# Exploring nanobody mutations against an ArsR family regulator

The target is an ArsR family transcriptional regulator from Parasutterella.

Target sequence: MVLTSLEQSLLVFKVLSDPNRLRLYWLLTHVGAAICVCEAMRVLDLPQYETSKHLKQLREAGLVEAEKRGRFVYYKVKTPVSSFVQGIAQAVNAIDPESFKEDKKRCKEICCCFSDEQEK

Starting nanobody, numbered sequentially along the chain: QVQLVESGGALVQPGGSLRLSCAASGFTVLNYTMSWYRQAPGKEREWVAAIIAGVGITSYEDSVKGRFTISRDDARNTVYLQMNSLKPEDTAVYYCARLESFGKRISYYWGQGTQVTVSS

The predicted pose of the binder on its target:
């Protein structure tokens, strides 16, 4: 059964009401690239199974999408997005960035250590 | 295939404005994080601004905040950089870049660049 627009909106609010899912969504809207569960768990300092569960819930709410790349599943912000979801992302971006400073610090250390082989 | 063509670079006086365009082909700009970089003579290429895939969160290097605005036009498949209050230190070749993520690897597709010169 397809959810109504209101039901879909309510699901988004419910999913983002959890601190860790909010941190994950903030992260994905600021990294700009797809990240695997292993990177996300290290950035948030959370167990793998908990991180994977949160990412699946964000996906089910239509906020992120998953892509298999070899053995790993990667998550990134969903495209295209409705104007509602764009507004949600802007509201999340308006949260005081101090709330995410440790996540940002760890992300720079983990997500910025990439191979150069594909920059050519 | 993937192609990025920058345009709009010119010679302007300090305090002037320019709008750079990055016309993309072979992919949909909405689906990728897009960036502007610049390279001044004798210096390394530096990041200027980015717009995140889908949700459209923007970010800027500190020296251009408040003066430069990155945007995209999904219908024209084009990314823009509006540059106001230009200073001589903004003189550089400006490059449009598409961020590609593969595993823990990030690569960029680059355009050929467009020259911006700010001098009195």
């Amino acid at each position: 059964m397809v959810l109504t627009s209101l039901e879909q909106s309510l699901l988004v609010f419910k999913v983002l009401s959890d601190p860790n899912r909010l941190r994950l969504y903030w992260l994905l809207t600021h990294v700009g690239a797809a990240i695997c569960v292993c990177e996300a768990m290290r950035v948030l300092d959370l167990p793998q199974y908990e991180t994977s569960k949160h990412l699946k819930q964000l996906r089910e709410a239509g906020l992120v999408e998953a892509e298999k790349r070899g053995r790993f599943v990667y998550y990134k912000v969903k495209t295209p997005v409705s104007s509602f979801v764009q507004g949600i992302a802007q509201a999340v971006n308006a949260i005081d960035p101090e709330s995410f400073k440790e996540d940002k610090k760890r992300c720079k250390e983990i997500c910025c250590c990439f191979s150069d082989e594909q920059e050519k | 295939q993937v192609q990025l063509v920058e345009s709009g670079g010119a010679l302007v006086q300090p305090g002037g404005s320019l709008r750079l365009s990055c016309a993309a082909s072979g992919f949909t700009v909405l689906n990728y994080t897009m960036s502007w970089y610049r390279q001044a003579p004798g210096k390394e290429r530096e990041w200027v601004a980015a717009i995140i895939a889908g949700v459209g969160i923007t970010s800027y290097e500190d020296s251009v905040k408040g003066r430069f605005t990155i945007s995209r036009d999904d219908a024209r498949n084009t990314v823009y950089l509006q540059m106001n209050s230009l200073k001589p230190e903004d003189t550089a070749v400006y490059y449009c870049a598409r961020l590609e993520s593969f595993g823990k690897r990030i690569s960029y597709y680059w355009g050929q660049g467009t020259q911006v010169t700010v001098s009195s």

All structures and binding effects here are predicted by computation, and none has been measured.

## Ile57Gln and Ser101Tyr

Q: How should a candidate with Ile57Gln and Ser101Tyr rank against the template, meaning the best design so far?

A: Below the template, by prediction. In the starting nanobody, Ile57 of the CDR2 loop rests against target Ala89, Gln90 and Asn93. Ser101 of CDR3 touches target Ala33 and hydrogen bonds to target Arg69. The candidate cannot be placed reliably on the target, so its new contacts are unknown, and this pairing alone cannot show which mutation is responsible.

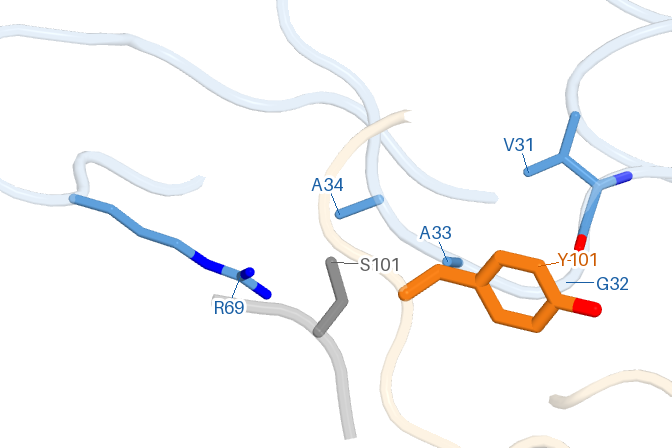
Ser101Tyr is overlaid on the template's pose, with the old side chain gray, the new one orange, and target residues including Ala33 and Arg69 blue. Here and below, any dashes link polar atoms that lie close in one sampled model; the discussion ignores those that don't recur across predictions.

## Ile52His

Q: Is Ile52His tolerated without loss of predicted affinity?

A: No, predicted affinity is lost. Binder Ile52, in CDR2, lies against Thr29 on a target helix. Histidine replaces a branched hydrocarbon with a flat, polar ring, which may fit that spot poorly, although no dependable structure shows where the ring goes.

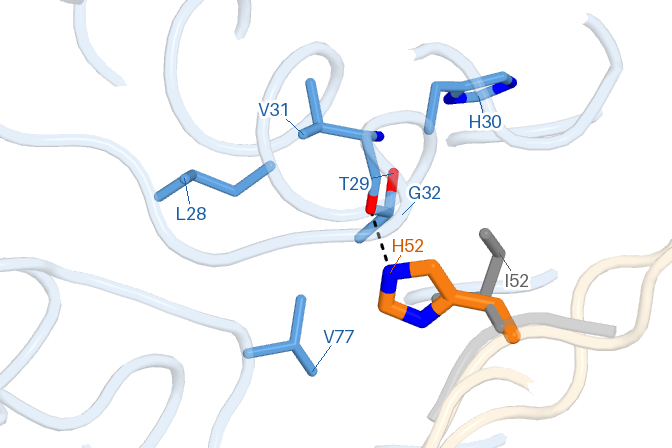
Ile52His is shown with target Thr29, His30 and Gly32.

## Lys104Gly

Q: Should I prioritize Lys104Gly when choosing which binders to make?

A: No, predicted binding falls. Binder Lys104, in CDR3, contacts target Glu39 but also sits near the positive charge of target Arg42. Glycine removes that possible repulsion along with the entire side chain, and the binding position becomes uncertain. Lost packing or a floppier loop could outweigh any electrostatic relief.

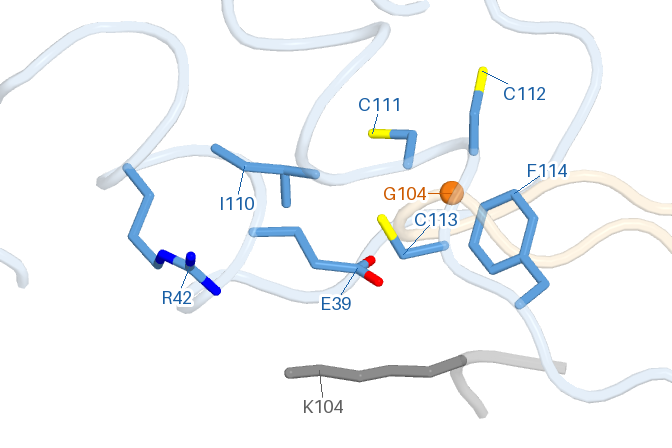
Lys104Gly is overlaid on the template's pose near target Glu39 and Arg42.

## Ile106Ala

Q: Would Ile106Ala make this nanobody better or worse at binding?

A: Worse, according to the prediction. Binder Ile106, in CDR3, only grazes target Ala33 and Glu119, and the alanine candidate has no reliable bound arrangement. Such faint contacts do not readily explain the loss.

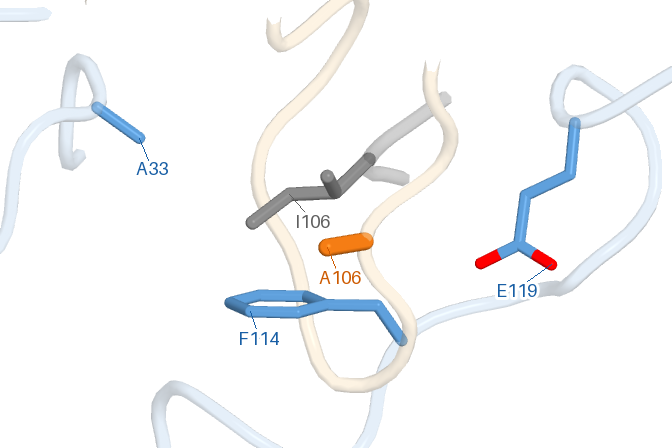
Ile106Ala is overlaid on the template's pose with target Ala33, Phe114 and Glu119.

## Ala53Pro and Lys104Gly

Q: What effect do Ala53Pro and Lys104Gly together have on affinity?

A: Computed affinity decreases. Binder Ala53, in CDR2, brushes target Val77 and Thr79, while binder Lys104 again gives up the side chain that meets target Glu39. The resulting complex is too uncertain to interpret. Since Lys104Gly is unfavorable alone, we learn only that proline does not rescue it.

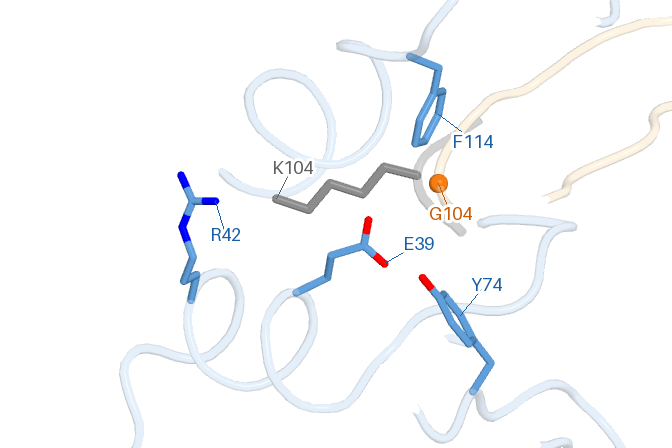
Lys104Gly from the double mutant is overlaid on the template's pose near target Glu39, Arg42 and Tyr74.

## Ile57Leu

Q: Where should the Ile57Leu candidate rank against the template?

A: Below it in predicted binding. Leucine matches isoleucine in size and nonpolar character, yet it yields no trustworthy placement. The helical surface at target Ala89, Gln90 and Asn93 may prefer the shape of isoleucine, which branches closer to the backbone.

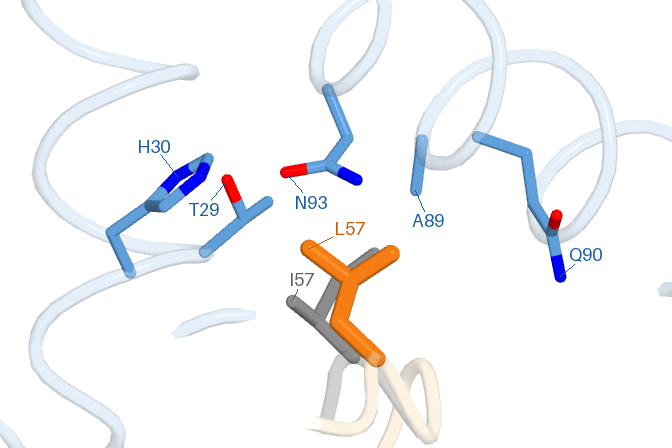
Ile57Leu is shown with target Ala89, Gln90 and Asn93.

## Ile57Gln

Q: Is Ile57Gln tolerated on its own?

A: No, it loses predicted affinity even without Ser101Tyr. Glutamine brings a flexible, polar side chain to the position facing target Ala89, Gln90 and Asn93, and its contacts cannot be established. Together with the leucine result, this suggests a preference for compact, well-fitted packing. The separate effect of Ser101Tyr remains unknown.

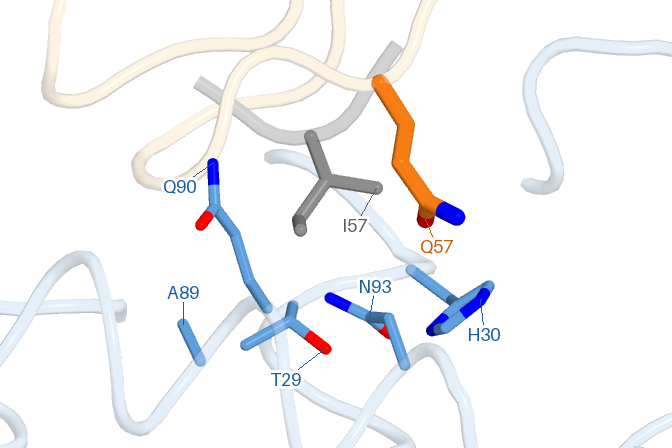
Ile57Gln is shown with target His30, Ala89, Gln90 and Asn93.

## Asn31Glu

Q: Does Asn31Glu deserve priority among the binders to make?

A: No, binding is expected to fall. Binder Asn31, in CDR1, lightly touches target Lys76 and Thr79. Glutamate could in principle pair with that lysine, but no credible complex emerges to support this. A nearby opposite charge does not guarantee a salt bridge.

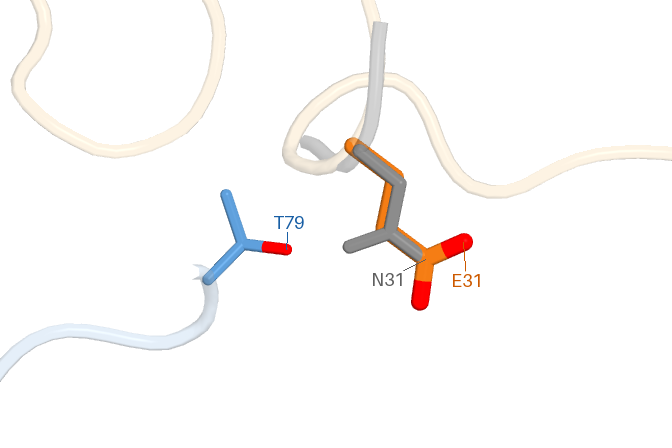
Asn31Glu is shown beside target Thr79.

## Gly103Tyr

Q: Hypothetically, would Gly103Tyr weaken this nanobody's hold on the target or strengthen it?

A: Neither, as predicted binding stays about the same. Binder Gly103, in CDR3, skims target Arg69 and Tyr74. Tyrosine settles against target Phe72 and Tyr74, while binder Ile57 loses contact with target Gln90. The gain and loss may cancel, and the template keeps its glycine.

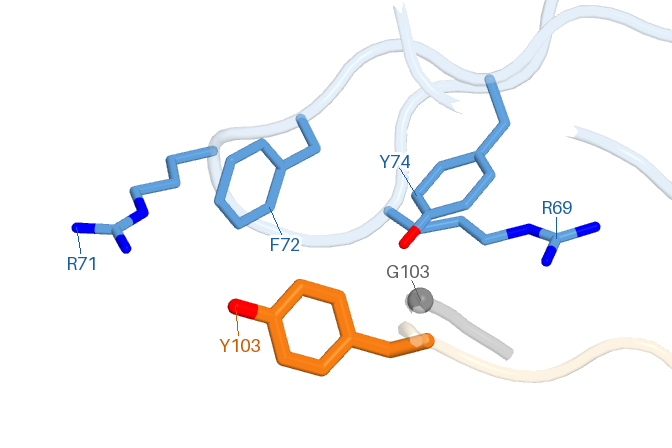
Gly103Tyr is shown with target Arg69, Phe72 and Tyr74.

## Ile52Met

Q: How does Ile52Met affect affinity for the target?

A: Predicted affinity decreases. Methionine keeps this binder position nonpolar but is longer and more flexible, and its placement is unresolved. Because histidine also falls short, the contact with target Thr29 plausibly depends on isoleucine's shape.

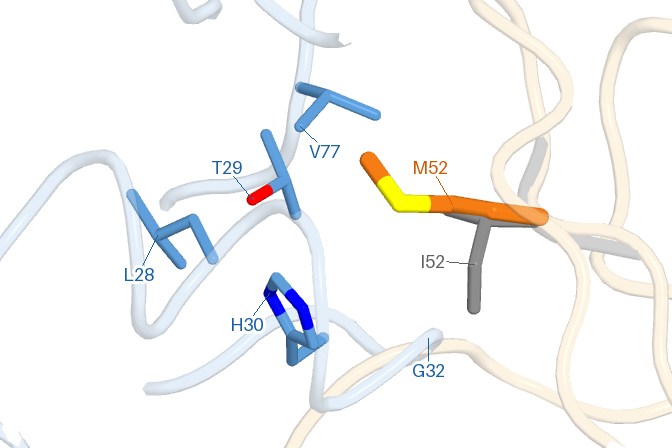
Ile52Met is overlaid on the template's pose near target Thr29, His30 and Gly32.

## Gly103Ser

Q: How should Gly103Ser be ranked against the template?

A: Below it, the prediction says. Glycine's light contact with target Arg69 and Tyr74 gives way to an ill-defined complex. Simple crowding is an unlikely cause, since the much larger tyrosine is tolerated. The contacts leave this result unexplained.

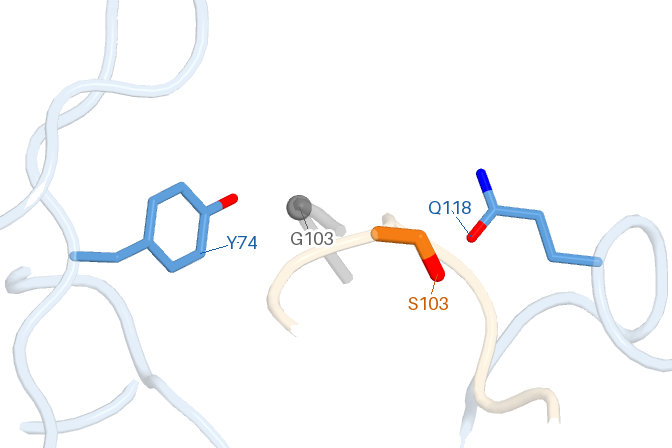
Gly103Ser is overlaid on the template's pose with target Tyr74 and Gln118.

## Gly54Ala and Arg105Tyr

Q: Can the binder take Gly54Ala and Arg105Tyr without losing predicted affinity?

A: No, predicted affinity drops. Binder Gly54, in CDR2, lies just within reach of target Lys78, Thr79, Val81 and Gln86. Binder Arg105, in CDR3, has no consistent partner. With no reliable structure and neither mutation tried alone, the loss cannot be assigned to either.

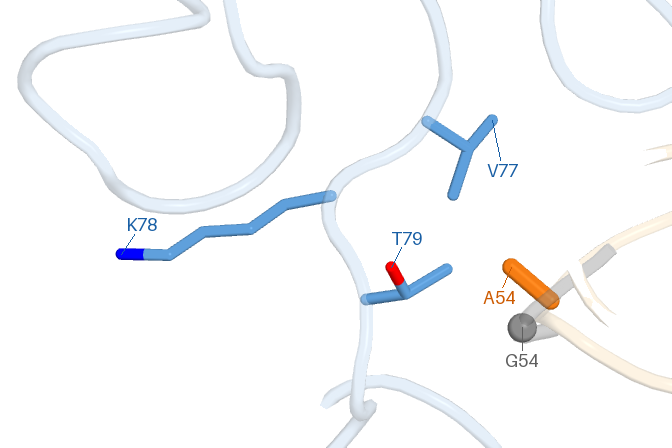
Gly54Ala is shown with target Val77, Lys78 and Thr79.

## Gly103Trp

Q: Should I prioritize Gly103Trp?

A: There is no particular reason to, since predicted binding is about unchanged. The nanobody shifts, and tryptophan meets a different patch from glycine: target Trp26, Leu27, His30, Val31, Lys104, Cys107 and Lys108. Binder Phe102 also gains a backbone hydrogen bond with target Val31.

In exchange, binder Ile57 leaves target Gln90, and binder Leu99 leaves target Gly32 and Ala33. The large ring appears to trade one fit for another, and the starting design remains the template.

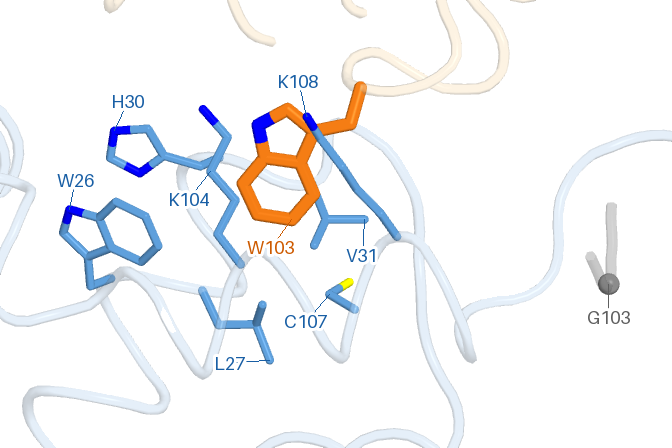
Gly103Trp is shown with the old binder overlaid on the new pose, near target Trp26, His30, Val31 and Cys107.

## Ile106Arg

Q: Would Ile106Arg make the nanobody worse at binding, or better?

A: Better, by prediction. Where isoleucine hardly reaches the target, arginine hydrogen bonds to the backbone of target Val31, Cys112 and Cys113 and lies against Cys113. Its long side chain ends in hydrogen bond donors, which probably suit the exposed carbonyl oxygens of these loops.

Binder Phe102 also gains contact with target Arg69, while binder Ser101 loses its backbone hydrogen bond to that residue. Ile106Arg is carried forward in the new template.

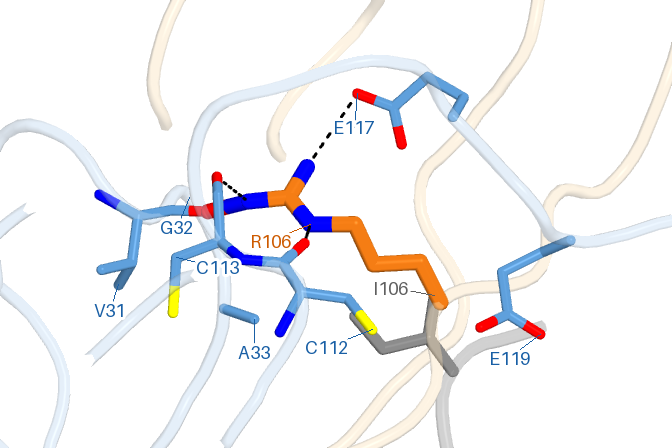
Ile106Arg is shown with target Val31, Cys112 and Cys113.

## Arg106Tyr

Q: What does Arg106Tyr do to affinity?

A: Modelled affinity decreases. Tyrosine keeps the packing against target Cys113 but loses arginine's hydrogen bonds to the target backbone. Binder Trp47 gains contacts with target Ser115 and Asp116, and binder Lys104 is no longer near target Arg42, while binder Ile52 loses target Gly32. The gains apparently cannot replace arginine's bonds, so Arg106 stays.

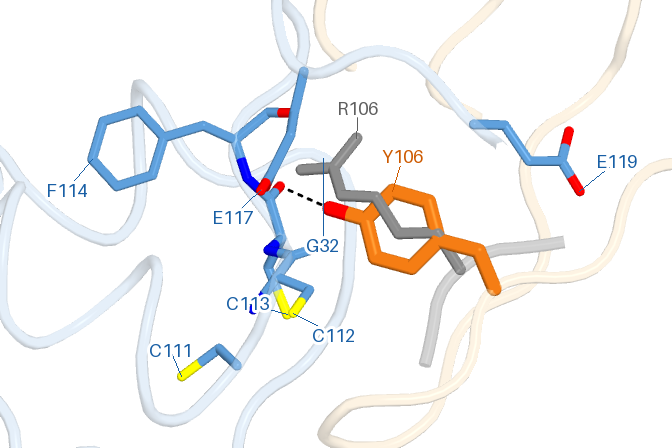
Arg106Tyr is shown with target Cys112, Cys113 and Phe114.

## Ser59Met and Phe102Tyr

Q: How should a candidate with Ser59Met and Phe102Tyr rank against the template?

A: Above it in predicted binding. Binder Ser59, in CDR2, has no lasting contact, whereas methionine reaches the rings of target His30 and Phe114. In CDR3, Tyr102 preserves phenylalanine's packing with target Ala34, Arg69 and Tyr74. It adds contact with target Glu67 and hydrogen bonds to Glu67 and Arg69, a pairing that suits a hydroxyl able to both donate and accept.

Nearby, binder Leu99 trades target Ala33 for Phe114, and binder Ser101 gains contact with target Ala33 and a backbone hydrogen bond with Ala34. Target Gly32 loses its hydrogen bond from binder Thr33 and its contact with binder Ile52. Neither mutation can take sole credit, and both join the template.

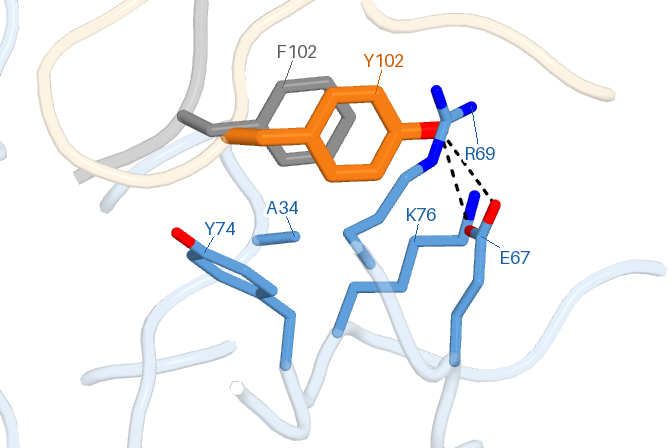
Phe102Tyr is shown with target Ala34, Glu67, Arg69 and Tyr74.

## Leu99Tyr

Q: Is Leu99Tyr tolerated without loss of predicted affinity?

A: Yes, and predicted affinity even improves. Binder Leu99, in CDR3, rests against target Phe114. Tyrosine contacts both Cys113 and Phe114 of the target and hydrogen bonds to their backbone, which leucine's side chain cannot do.

The same target loop gains other partners: binder Tyr37 bonds to the Phe114 backbone, binder Ile52 touches Phe114, and binder Trp47 meets Ser115. Fuller engagement of this loop seems to outweigh the lost contacts of binder Thr33 with target Gly32 and binder Ser101 with target Ala33. Leu99Tyr is carried forward.

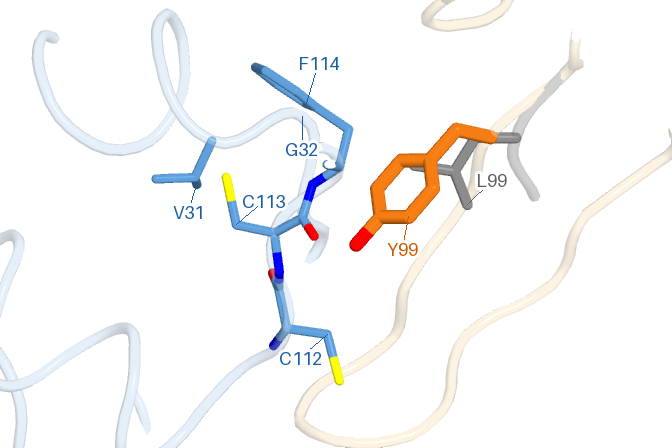
Leu99Tyr is shown with target Gly32, Cys113 and Phe114.

## Lys104Met

Q: Should Lys104Met be a priority when choosing binders?

A: No, computed binding falls. In this template, binder Lys104 lies along target Ile110 and Cys112, and methionine retains only Cys112. Although binder Thr33 regains target Gly32, binder Tyr99 loses its hold on target Cys113, and binder Arg106 loses a salt bridge with target Asp116. As glycine is also unfavorable here, lysine may help position CDR3. It stays in the template.

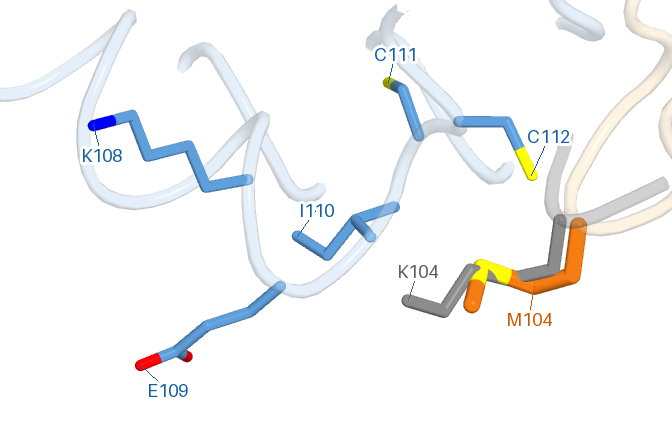
Lys104Met is shown with target Ile110, Cys111 and Cys112.

## Ser59Met, Leu99Tyr, Phe102Tyr and Ile106Arg together

The best design carries these four mutations. Its predicted binding ranks far above that of the start, and its interface is modelled with confidence.

Final sequence: QVQLVESGGALVQPGGSLRLSCAASGFTVLNYTMSWYRQAPGKEREWVAAIIAGVGITMYEDSVKGRFTISRDDARNTVYLQMNSLKPEDTAVYYCARYESYGKRRSYYWGQGTQVTVSS

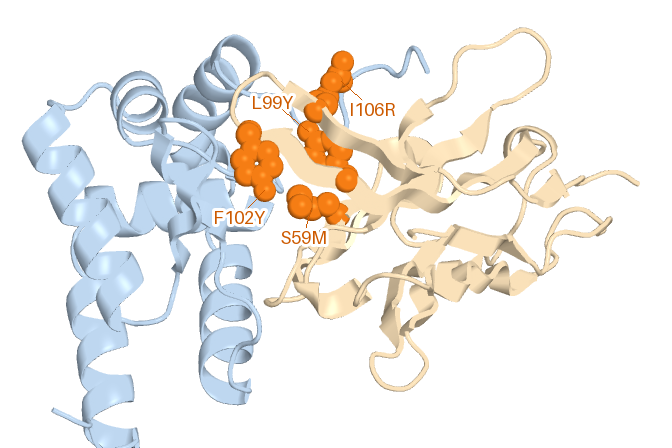
The whole complex shows the target in pale blue, the binder in pale orange, and side chains that differ from the start as orange spheres.

## What this target wants from a binder

The predictions favor side chains that combine packing with polar bonds along the target loop from Cys112 to Gln118. Tyrosine at binder position 99 bonds to that loop's backbone. Arginine at binder position 106, initially a backbone partner too, ends up against target Cys112 with a salt bridge to Asp116. Target Phe114 is a hub, contacted by binder Thr33, Trp47, Ala50, Ile52, Met59 and Tyr99, while binder Tyr108 and nearby framework residues hold target Gln118.

On the target's strands, the predictions favor a hydrogen-bonding aromatic, binder Tyr102, whose benefit is seen only together with the long, nonpolar Met59. Against the target's helices, they favor compact, branched isoleucines at binder positions 52 and 57, where even similar nonpolar replacements fare worse.

The predictions argue against glycine or methionine at binder position 104, alanine or tyrosine at 106, glutamate at 31 and serine at 103. Large aromatics at 103 bring no predicted gain, and the retained glycine bonds through its backbone to target Ala34 and Cys112.